# Reading a minibinder interface on a STAS domain

The target, a STAS domain-containing protein from Nitrincola: MSKVELKESTLYLSGDIVFATVVDMRDTLIELMNAQSRDAKLSVDFSGVGRVDSSALSLWLCGLRAAKNQNIQLTPLSVPPDLRSISELVGFEMTAH

The starting design, an 81-residue minibinder: MTLKELIKEFFEEVKEEIKEYGGKEADSYYGSYFNIALDIVESMKELGLPISEEQIEKLVKIVSMESLSEEEFEKYKEIFQ

Backbone model:
Amino acid sequence: MSKVELKESTLYLSGDIVFATVVDMRDTLIELMNAQSRDAKLSVDFSGVGRVDSSALSLWLCGLRAAKNQNIQLTPLSVPPDLRSISELVGFEMTAH
Amino acid sequence: MTLKELIKEFFEEVKEEIKEYGGKEADSYYGSYFNIALDIVESMKELGLPISEEQIEKLVKIVSMESLSEEEFEKYKEIFQ
């Protein structure tokens, strides 16, 4: 089962991030981020993530948009190789923003 | 041409290529998969990240490939080279 959990300024993602799972994960991610203080620094830890497709890139970009709206610095940790490959094909580098 | 129209055009091109291979198209190229591609491109633009027409075409091919069953992928894989 896919999850998004916040522990001490780190958003832990687990399970598959694919078309079938991504909408609920995005809703949870946005709820957790909206509860954070302005100017917070958050990490997104992908270490528990299994399979990914292009939905995972959509999820990350949604997180970046939410972070921009709250002036949150969002840093990715343990980015899966397949997600990195998808982002590179579209000309986007998975780094802190 | 808007980004939405450009993405739609690329999805129609993929659909036409599948028909040329004598295929029964998957019905996943529009709707939810289209929305994933659109969301990615629009989010990049909102964030000030550059994206070219060539990269949008590559994205559409990736998303279209992701919508295929294993059997469909083996049948149409040359389209996604």

The site is a mostly helical face of the target. It includes nonpolar side chains (Phe19, Leu57, Leu61, Leu64, Leu89, Val90, Phe92), small polar ones (Ser54, Ser58) and charged ones (Asp53, Arg65, Lys68). The binder meets it with helices 2 and 3 and the loop between them.

All structures and binding effects here are computed rather than measured, so they may be mistaken. Every substitution is in the binder, and each variant is built from and compared with the baseline, the best design up to that point.

## The far ends of helices 2 and 3

What happens when L47Y, in helix 2, is combined with E66D, in helix 3?

Result: The variant ranks far lower. The binder's Leu47 lies against the target's Leu64 and Arg65, whereas tyrosine keeps Leu64, trades Arg65 for Lys68 and hydrogen-bonds to His97. The shorter Asp66 retains the hydrogen bonds to the target's Ser54 but fits less closely against it, and is still near the like-charged Asp53. Either change could be responsible.

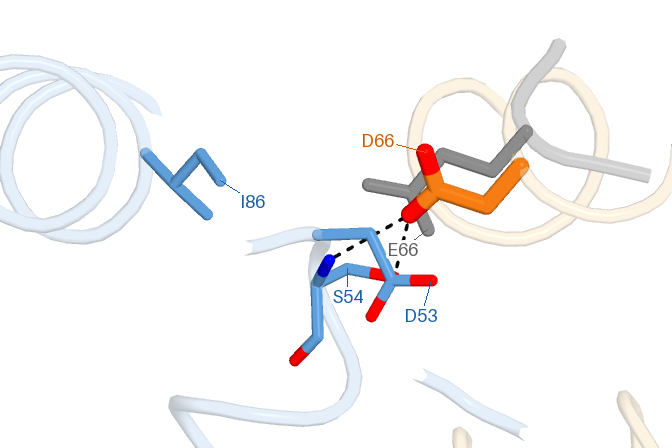
E66D beside the target's Asp53, Ser54 and Ile86, with the old side chain gray, the new one orange and target residues blue, as in all the close-ups. These views use one predicted model apiece and draw its polar contacts as dashes; the text counts only contacts that most of the models share.

How does the charge reversal E66R fare?

Result: Predicted binding is sharply reduced, and the model cannot place the binder reliably. Arginine might seem a natural partner for the target's Asp53. However, the binder's Glu66 accepts hydrogen bonds from the backbone and side chain of the target's Ser54, which arginine cannot do in the same way. Those bonds probably outweigh the nearby repulsion.

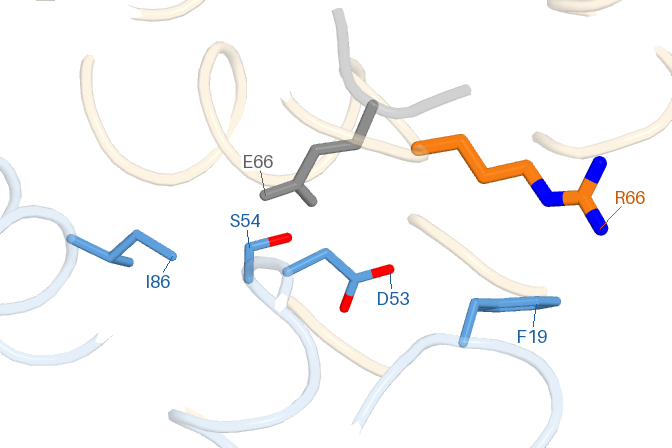
E66R with the target's Phe19, Asp53, Ser54 and Ile86.

## Helix 2 opposite Phe19 and Ser54

What do S32W and I40L do together?

Result: This pair ranks far below the baseline. No dependable binding arrangement emerges, so the new contacts are unknown. In the baseline, Ser32 touches the target's Phe19, and Ile40 nestles among the target's Ser54, Leu57, Ser58 and Leu61. Tryptophan adds considerable bulk and leucine branches differently from isoleucine, so either might spoil the fit.

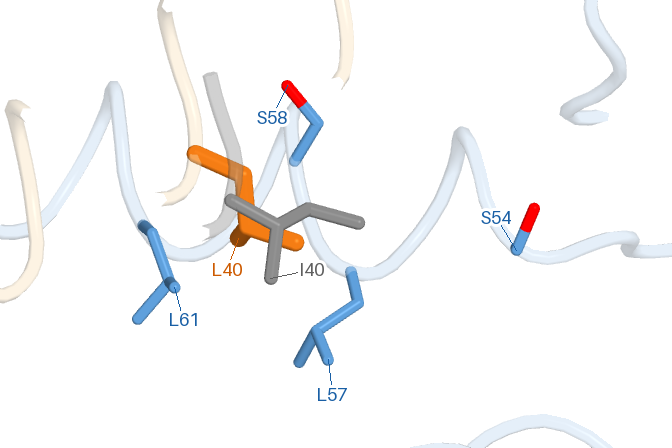
I40L among the target's Ser54, Leu57, Ser58 and Leu61.

What is the effect of I36S with I40Y?

Result: By the model, the variant is much less likely to bind, and its position on the target is uncertain. The binder's Ile36 normally covers the target's Phe19 and Ser54. Serine would take away much of that nonpolar cover, while a tyrosine ring may not fit the space Ile40 occupies. The two effects cannot be separated.

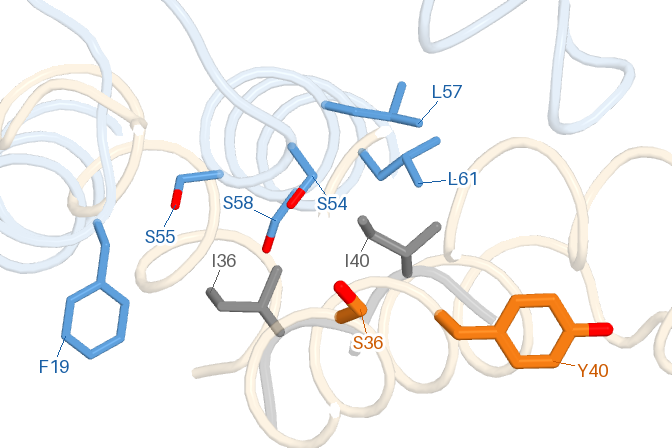
I40Y and I36S laid onto the baseline's pose, with the target's Phe19, Ser54, Ser55, Leu57, Ser58 and Leu61.

How does Y33D compare with the baseline?

Result: It ranks lower. The binder's Tyr33 rests against the target's Phe19, which aspartate only grazes. New contacts elsewhere, from the binder's Ile36 to Ser55 and its Ile51 to Val90, do not make up the difference. A short, charged side chain is presumably a poor replacement for a ring next to phenylalanine.

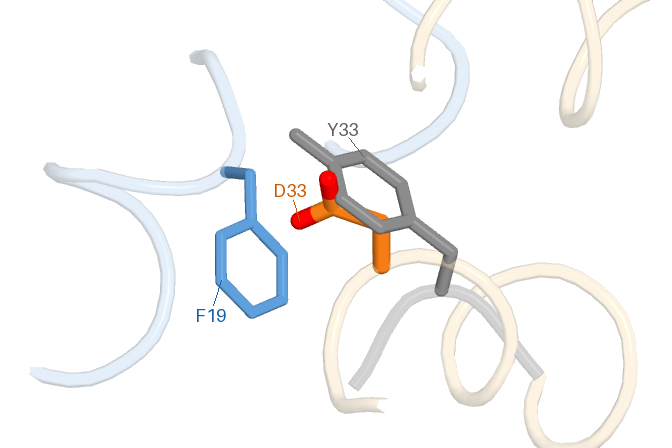
Y33D beside the target's Phe19.

## Helix 2 along Leu61 and Arg65

What follows from S43E, in helix 2, with Q55L, in helix 3?

Result: Predicted binding is greatly reduced. The binder's Ser43 touches the target's Leu61 and hydrogen-bonds to Arg65, and glutamate turns that bond into a salt bridge. Meanwhile, the binder's Asp39 loses its own bridge to Arg65 and its hydrogen bond to the target's Ser58. Leu55 contacts the target's Val90, as glutamine does. The new acid may disrupt an existing polar network, though Q55L could also contribute.

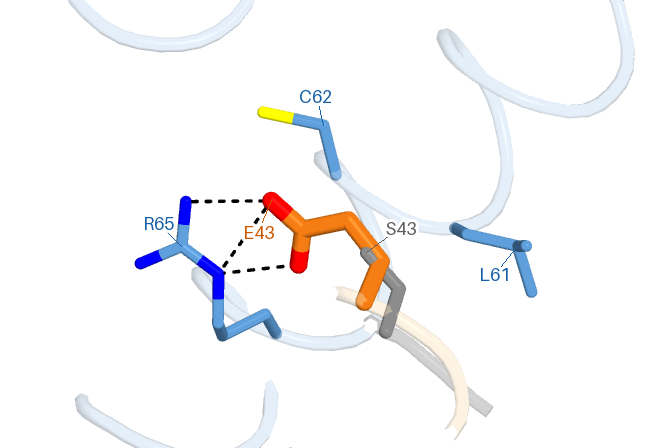
S43E with the target's Leu61, Cys62 and Arg65.

What does the model make of M44I?

Result: The variant falls far down the ranking, with no well-defined placement on the target. The binder's Met44 only brushes the target's Leu61, Val90 and Phe92, so its contacts do not explain so large a loss. Perhaps flexible methionine fits a space that rigid, branched isoleucine cannot.

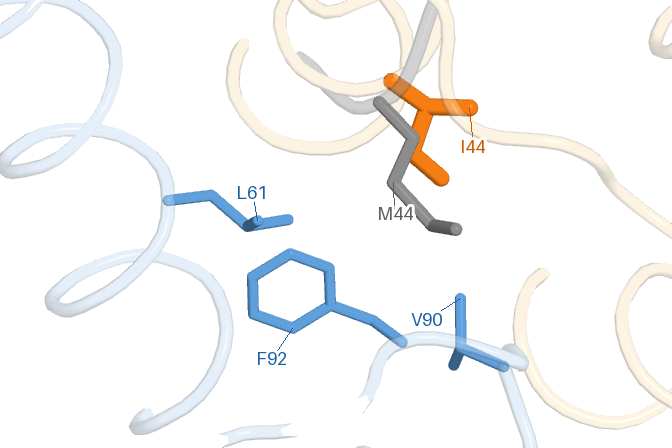
M44I near the target's Leu61, Val90 and Phe92.

How does L47W fare?

Result: The model finds it much less likely to bind. Tryptophan keeps leucine's contact with the target's Leu64 and reaches Lys68 and His97, but gives up Arg65. The binder's Gln55 also loses touch with the target's Val90. The large ring may shift how the binder sits.

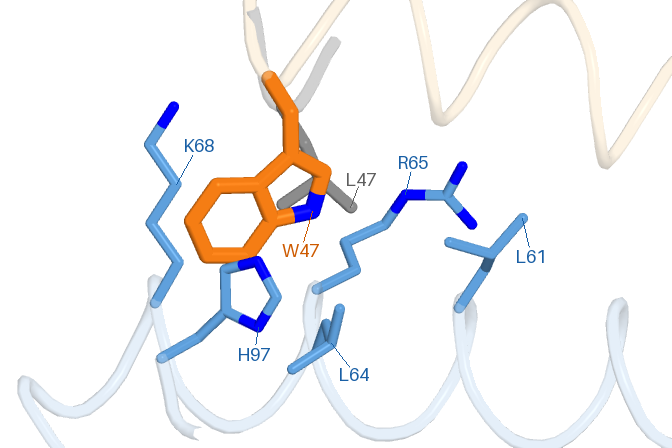
L47W with the target's Leu61, Leu64, Arg65, Lys68 and His97.

What does L47Y do alone?

Result: Predicted binding is reduced. Tyrosine again exchanges the target's Arg65 for Lys68 and hydrogen-bonds to His97. Both rings tried here lose the Arg65 contact, which suggests that compact leucine fits better. The decline is smaller than with L47Y and E66D together, so shortening Glu66 probably carries a cost of its own.

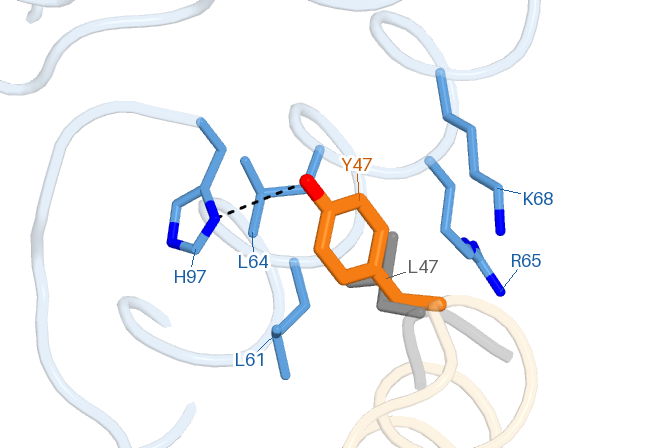
L47Y with the target's Leu61, Leu64, Arg65, Lys68 and His97.

What happens with D39S and I40W together?

Result: The variant ranks far lower, and the model settles on no clear complex. Serine lacks the charge with which the binder's Asp39 pairs with the target's Arg65, and may not reach Ser58. Tryptophan probably crowds the space beside the target's Leu57 and Leu61. Either could account for the loss.

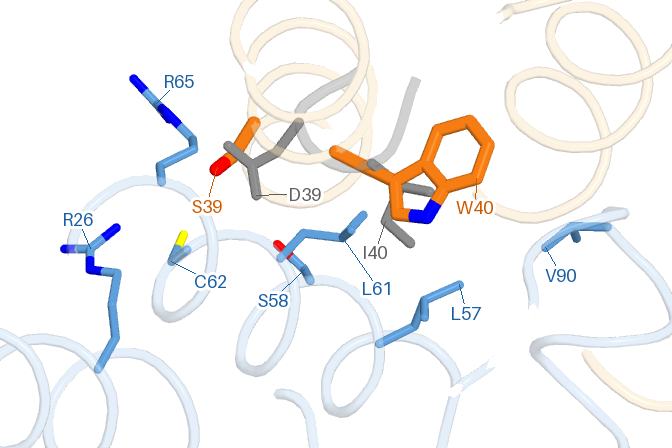
I40W and D39S with the target's Arg26, Leu57, Ser58, Leu61, Cys62, Arg65 and Val90.

How does E46Y, in helix 2, perform with L59V, in helix 3?

Result: Predicted binding drops steeply. Tyr46 keeps the backbone hydrogen bond to the target's Lys68, lies along Arg65 and Lys68 and gains a bond to Asn69, but lacks glutamate's salt bridge to Arg65. The smaller Val59 still meets the target's Val90, although the binder's Gln55 no longer does. The binder's Asp39 abandons Ser58 and Arg65 for the target's Arg26. This wider rearrangement may be the cause, but it cannot be assigned to one substitution.

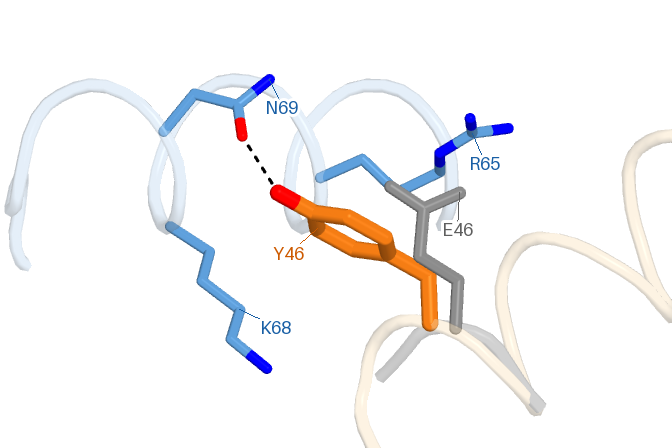
E46Y with the target's Arg65, Lys68 and Asn69.

What is the effect of I40N alone?

Result: It is much less likely to bind, according to the model, which finds no trustworthy way to seat it. Asparagine is fairly close to isoleucine in size but polar, and burying its amide beside the target's Leu57 and Leu61 is probably costly. This isolates the binder's position 40 as sensitive. Together with the paired variants, it suggests that both nonpolar character and shape matter there.

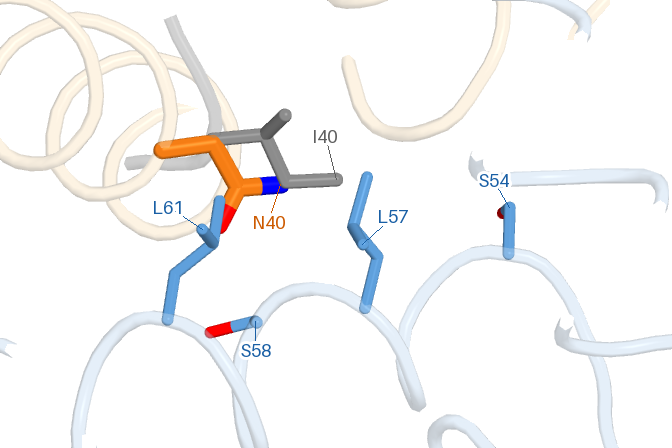
I40N among the target's Ser54, Leu57, Ser58 and Leu61.

## Loops, rim and flanking helices

What comes of S32E, in helix 2, with L49I, in the following loop?

Result: The variant ranks higher and becomes the baseline, so both substitutions carry forward. Glu32 touches the target's Phe19, as serine does, and Ile49 keeps leucine's contact with the target's Phe92. The binder's Ile51 now meets the target's Val90. The loop may sit more snugly, but that contact also appears with Y33D, so it is no guarantee of improvement. Neither substitution can be credited alone.

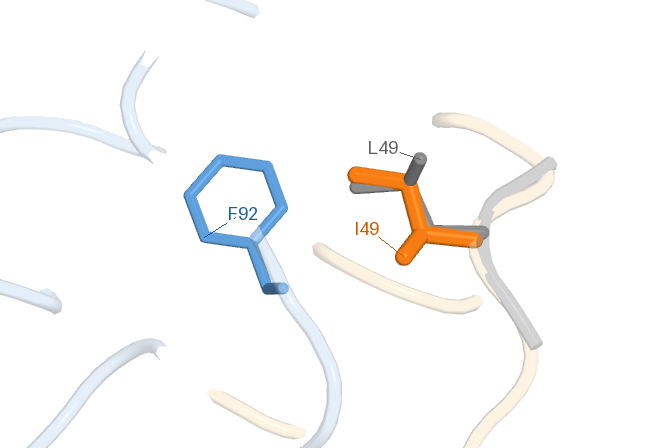
L49I beside the target's Phe92.

How does L3Y, in helix 1, compare with this baseline?

Result: Predicted binding is essentially unchanged, and Leu3 stays. Neither leucine nor tyrosine makes lasting contact with the target here, so the added ring apparently has nothing to engage.

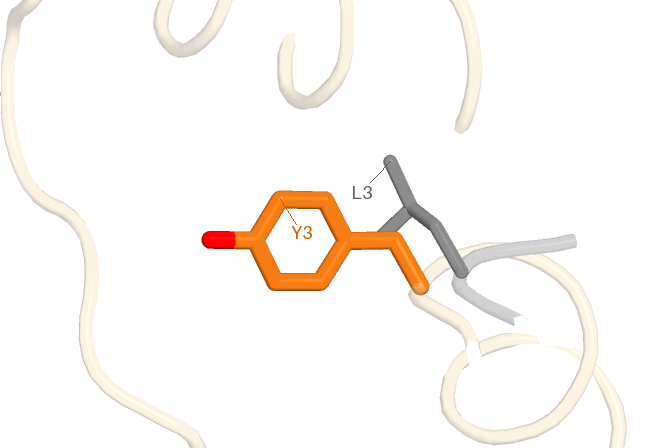
L3Y, with no target residue close enough to be drawn.

What does E46F do in helix 2?

Result: It ranks about level with the baseline and is not kept. Phenylalanine still lies along the target's Arg65 and preserves the backbone hydrogen bond to Lys68. The salt bridges to Arg65 from both Glu46 and the binder's Asp39 disappear, so they seem dispensable here, perhaps because the ring's contact with arginine compensates. This also cautions against blaming lost salt bridges alone for the earlier declines.

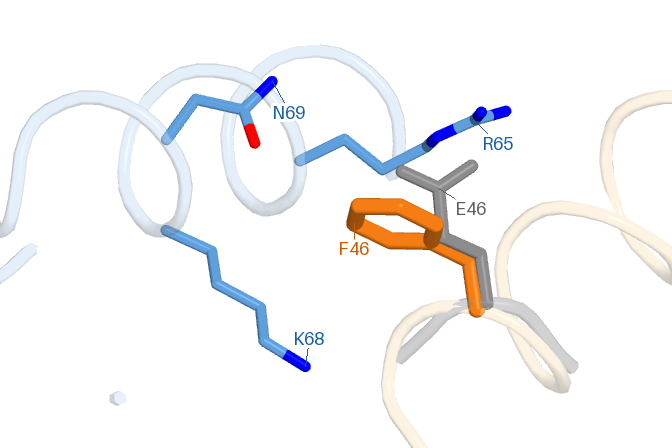
E46F with the target's Arg65, Lys68 and Asn69.

How does I62Q, in helix 3, fare?

Result: Predicted binding is improved, and I62Q joins S32E and L49I in the baseline. Glutamine touches the target's Leu89 just as isoleucine does, so the contacts leave the gain unexplained. One possibility is that its methylene groups serve Leu89 while its amide better suits a partly exposed position.

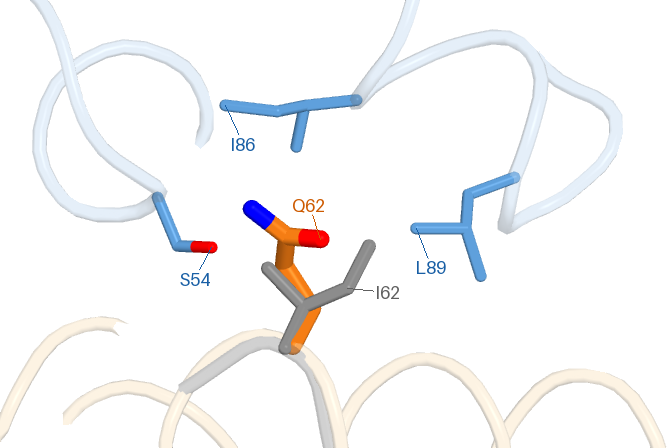
I62Q with the target's Ser54, Ile86 and Leu89.

What about E25D, in the loop before helix 2?

Result: By the model, the variant is about as likely to bind as the baseline, which keeps Glu25. The substitution shortens the side chain while preserving its charge, and neither residue steadily contacts the target.

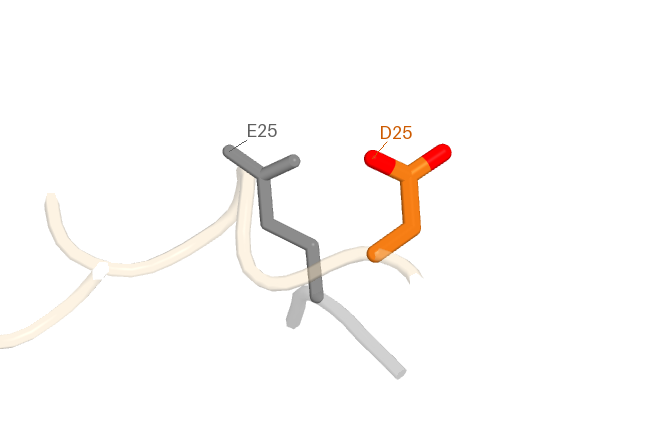
E25D, with no target residue near enough to show.

What happens when E46K is paired with E66Y?

Result: The pair ranks far lower. Lys46 puts a positive charge near the target's Arg65 and loses both the salt bridge and the backbone bond to Lys68. Tyr66 touches the target's Asp53 but forms no hydrogen bond to Ser54. Polar contacts suffer at both ends of the site, and both substitutions plausibly contribute.

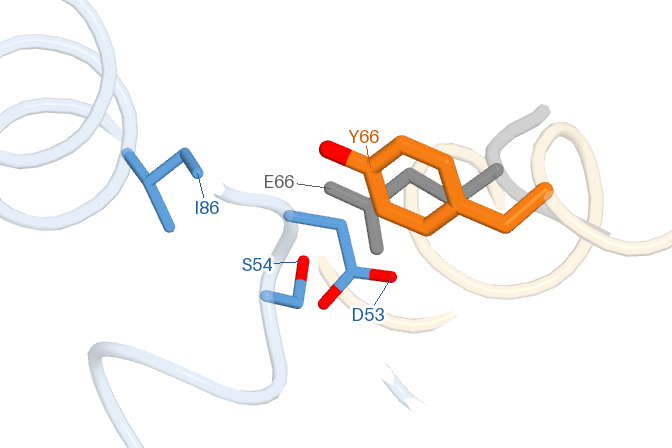
E66Y with the target's Asp53, Ser54 and Ile86.

What is the effect of S64I, in helix 3?

Result: Predicted binding stays about the same, and the binder keeps Ser64. Although this helix carries interface residues, neither serine nor isoleucine at this position holds a contact with the target, so the extra nonpolar surface seems to go unused.

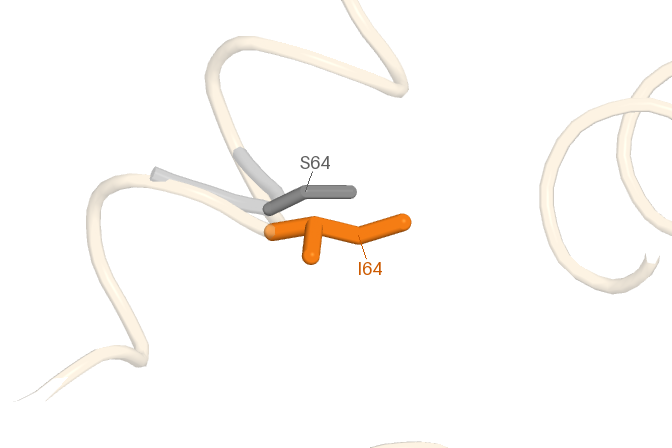
S64I, with no target residue close enough to appear.

## What this target wants from a binder

The best design overall carries S32E, L49I and I62Q, ranks higher than the start and has a confidently predicted interface.

Its sequence: MTLKELIKEFFEEVKEEIKEYGGKEADSYYGEYFNIALDIVESMKELGIPISEEQIEKLVKQVSMESLSEEEFEKYKEIFQ

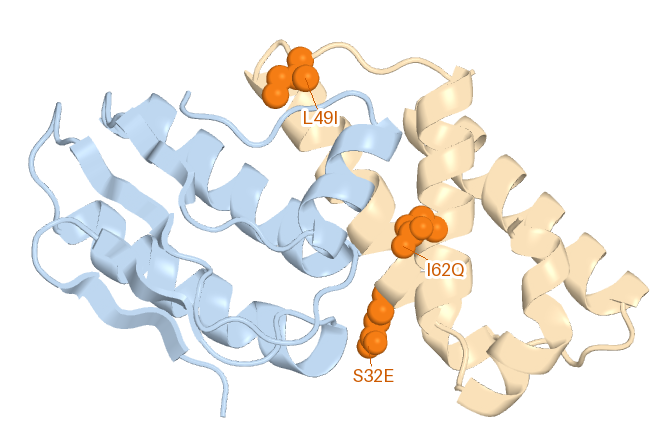
The whole final complex, with the target pale blue, the binder pale orange and the side chains that differ from the start as orange spheres.

The predictions favor a closely fitted nonpolar core on the binder's helix 2: Ile40 against the target's Leu57 and Leu61, flexible Met44 against Leu61 and Val90, and compact Leu47 against Leu64 and Arg65. The target's Phe19 is covered by the binder's Ile36 and aromatic Tyr33, with Glu32 alongside. On the other flank, the binder's Ile49 meets Phe92, its Ile51, Gln55 and Leu59 meet Val90, and its Lys58 and Gln62 meet Leu89. At position 62, polar glutamine is preferred to isoleucine.

Among the polar contacts, the predictions favor keeping the binder's Glu66 bonded to the target's Ser54, despite the neighboring Asp53. The binder's Asp39 and small Ser43 engage the target's Arg65, with Asp39 also bonding to Ser58, while position 46 accepts either glutamate or phenylalanine.

They disfavor asparagine at binder position 40, isoleucine at 44, large rings at 47, aspartate at 33 and arginine at 66. Other replacements at 40, glutamate at 43 and lysine at 46 also look risky, though they appear only in pairs. The substitutions tried away from the target, at 3, 25 and 64, make little predicted difference.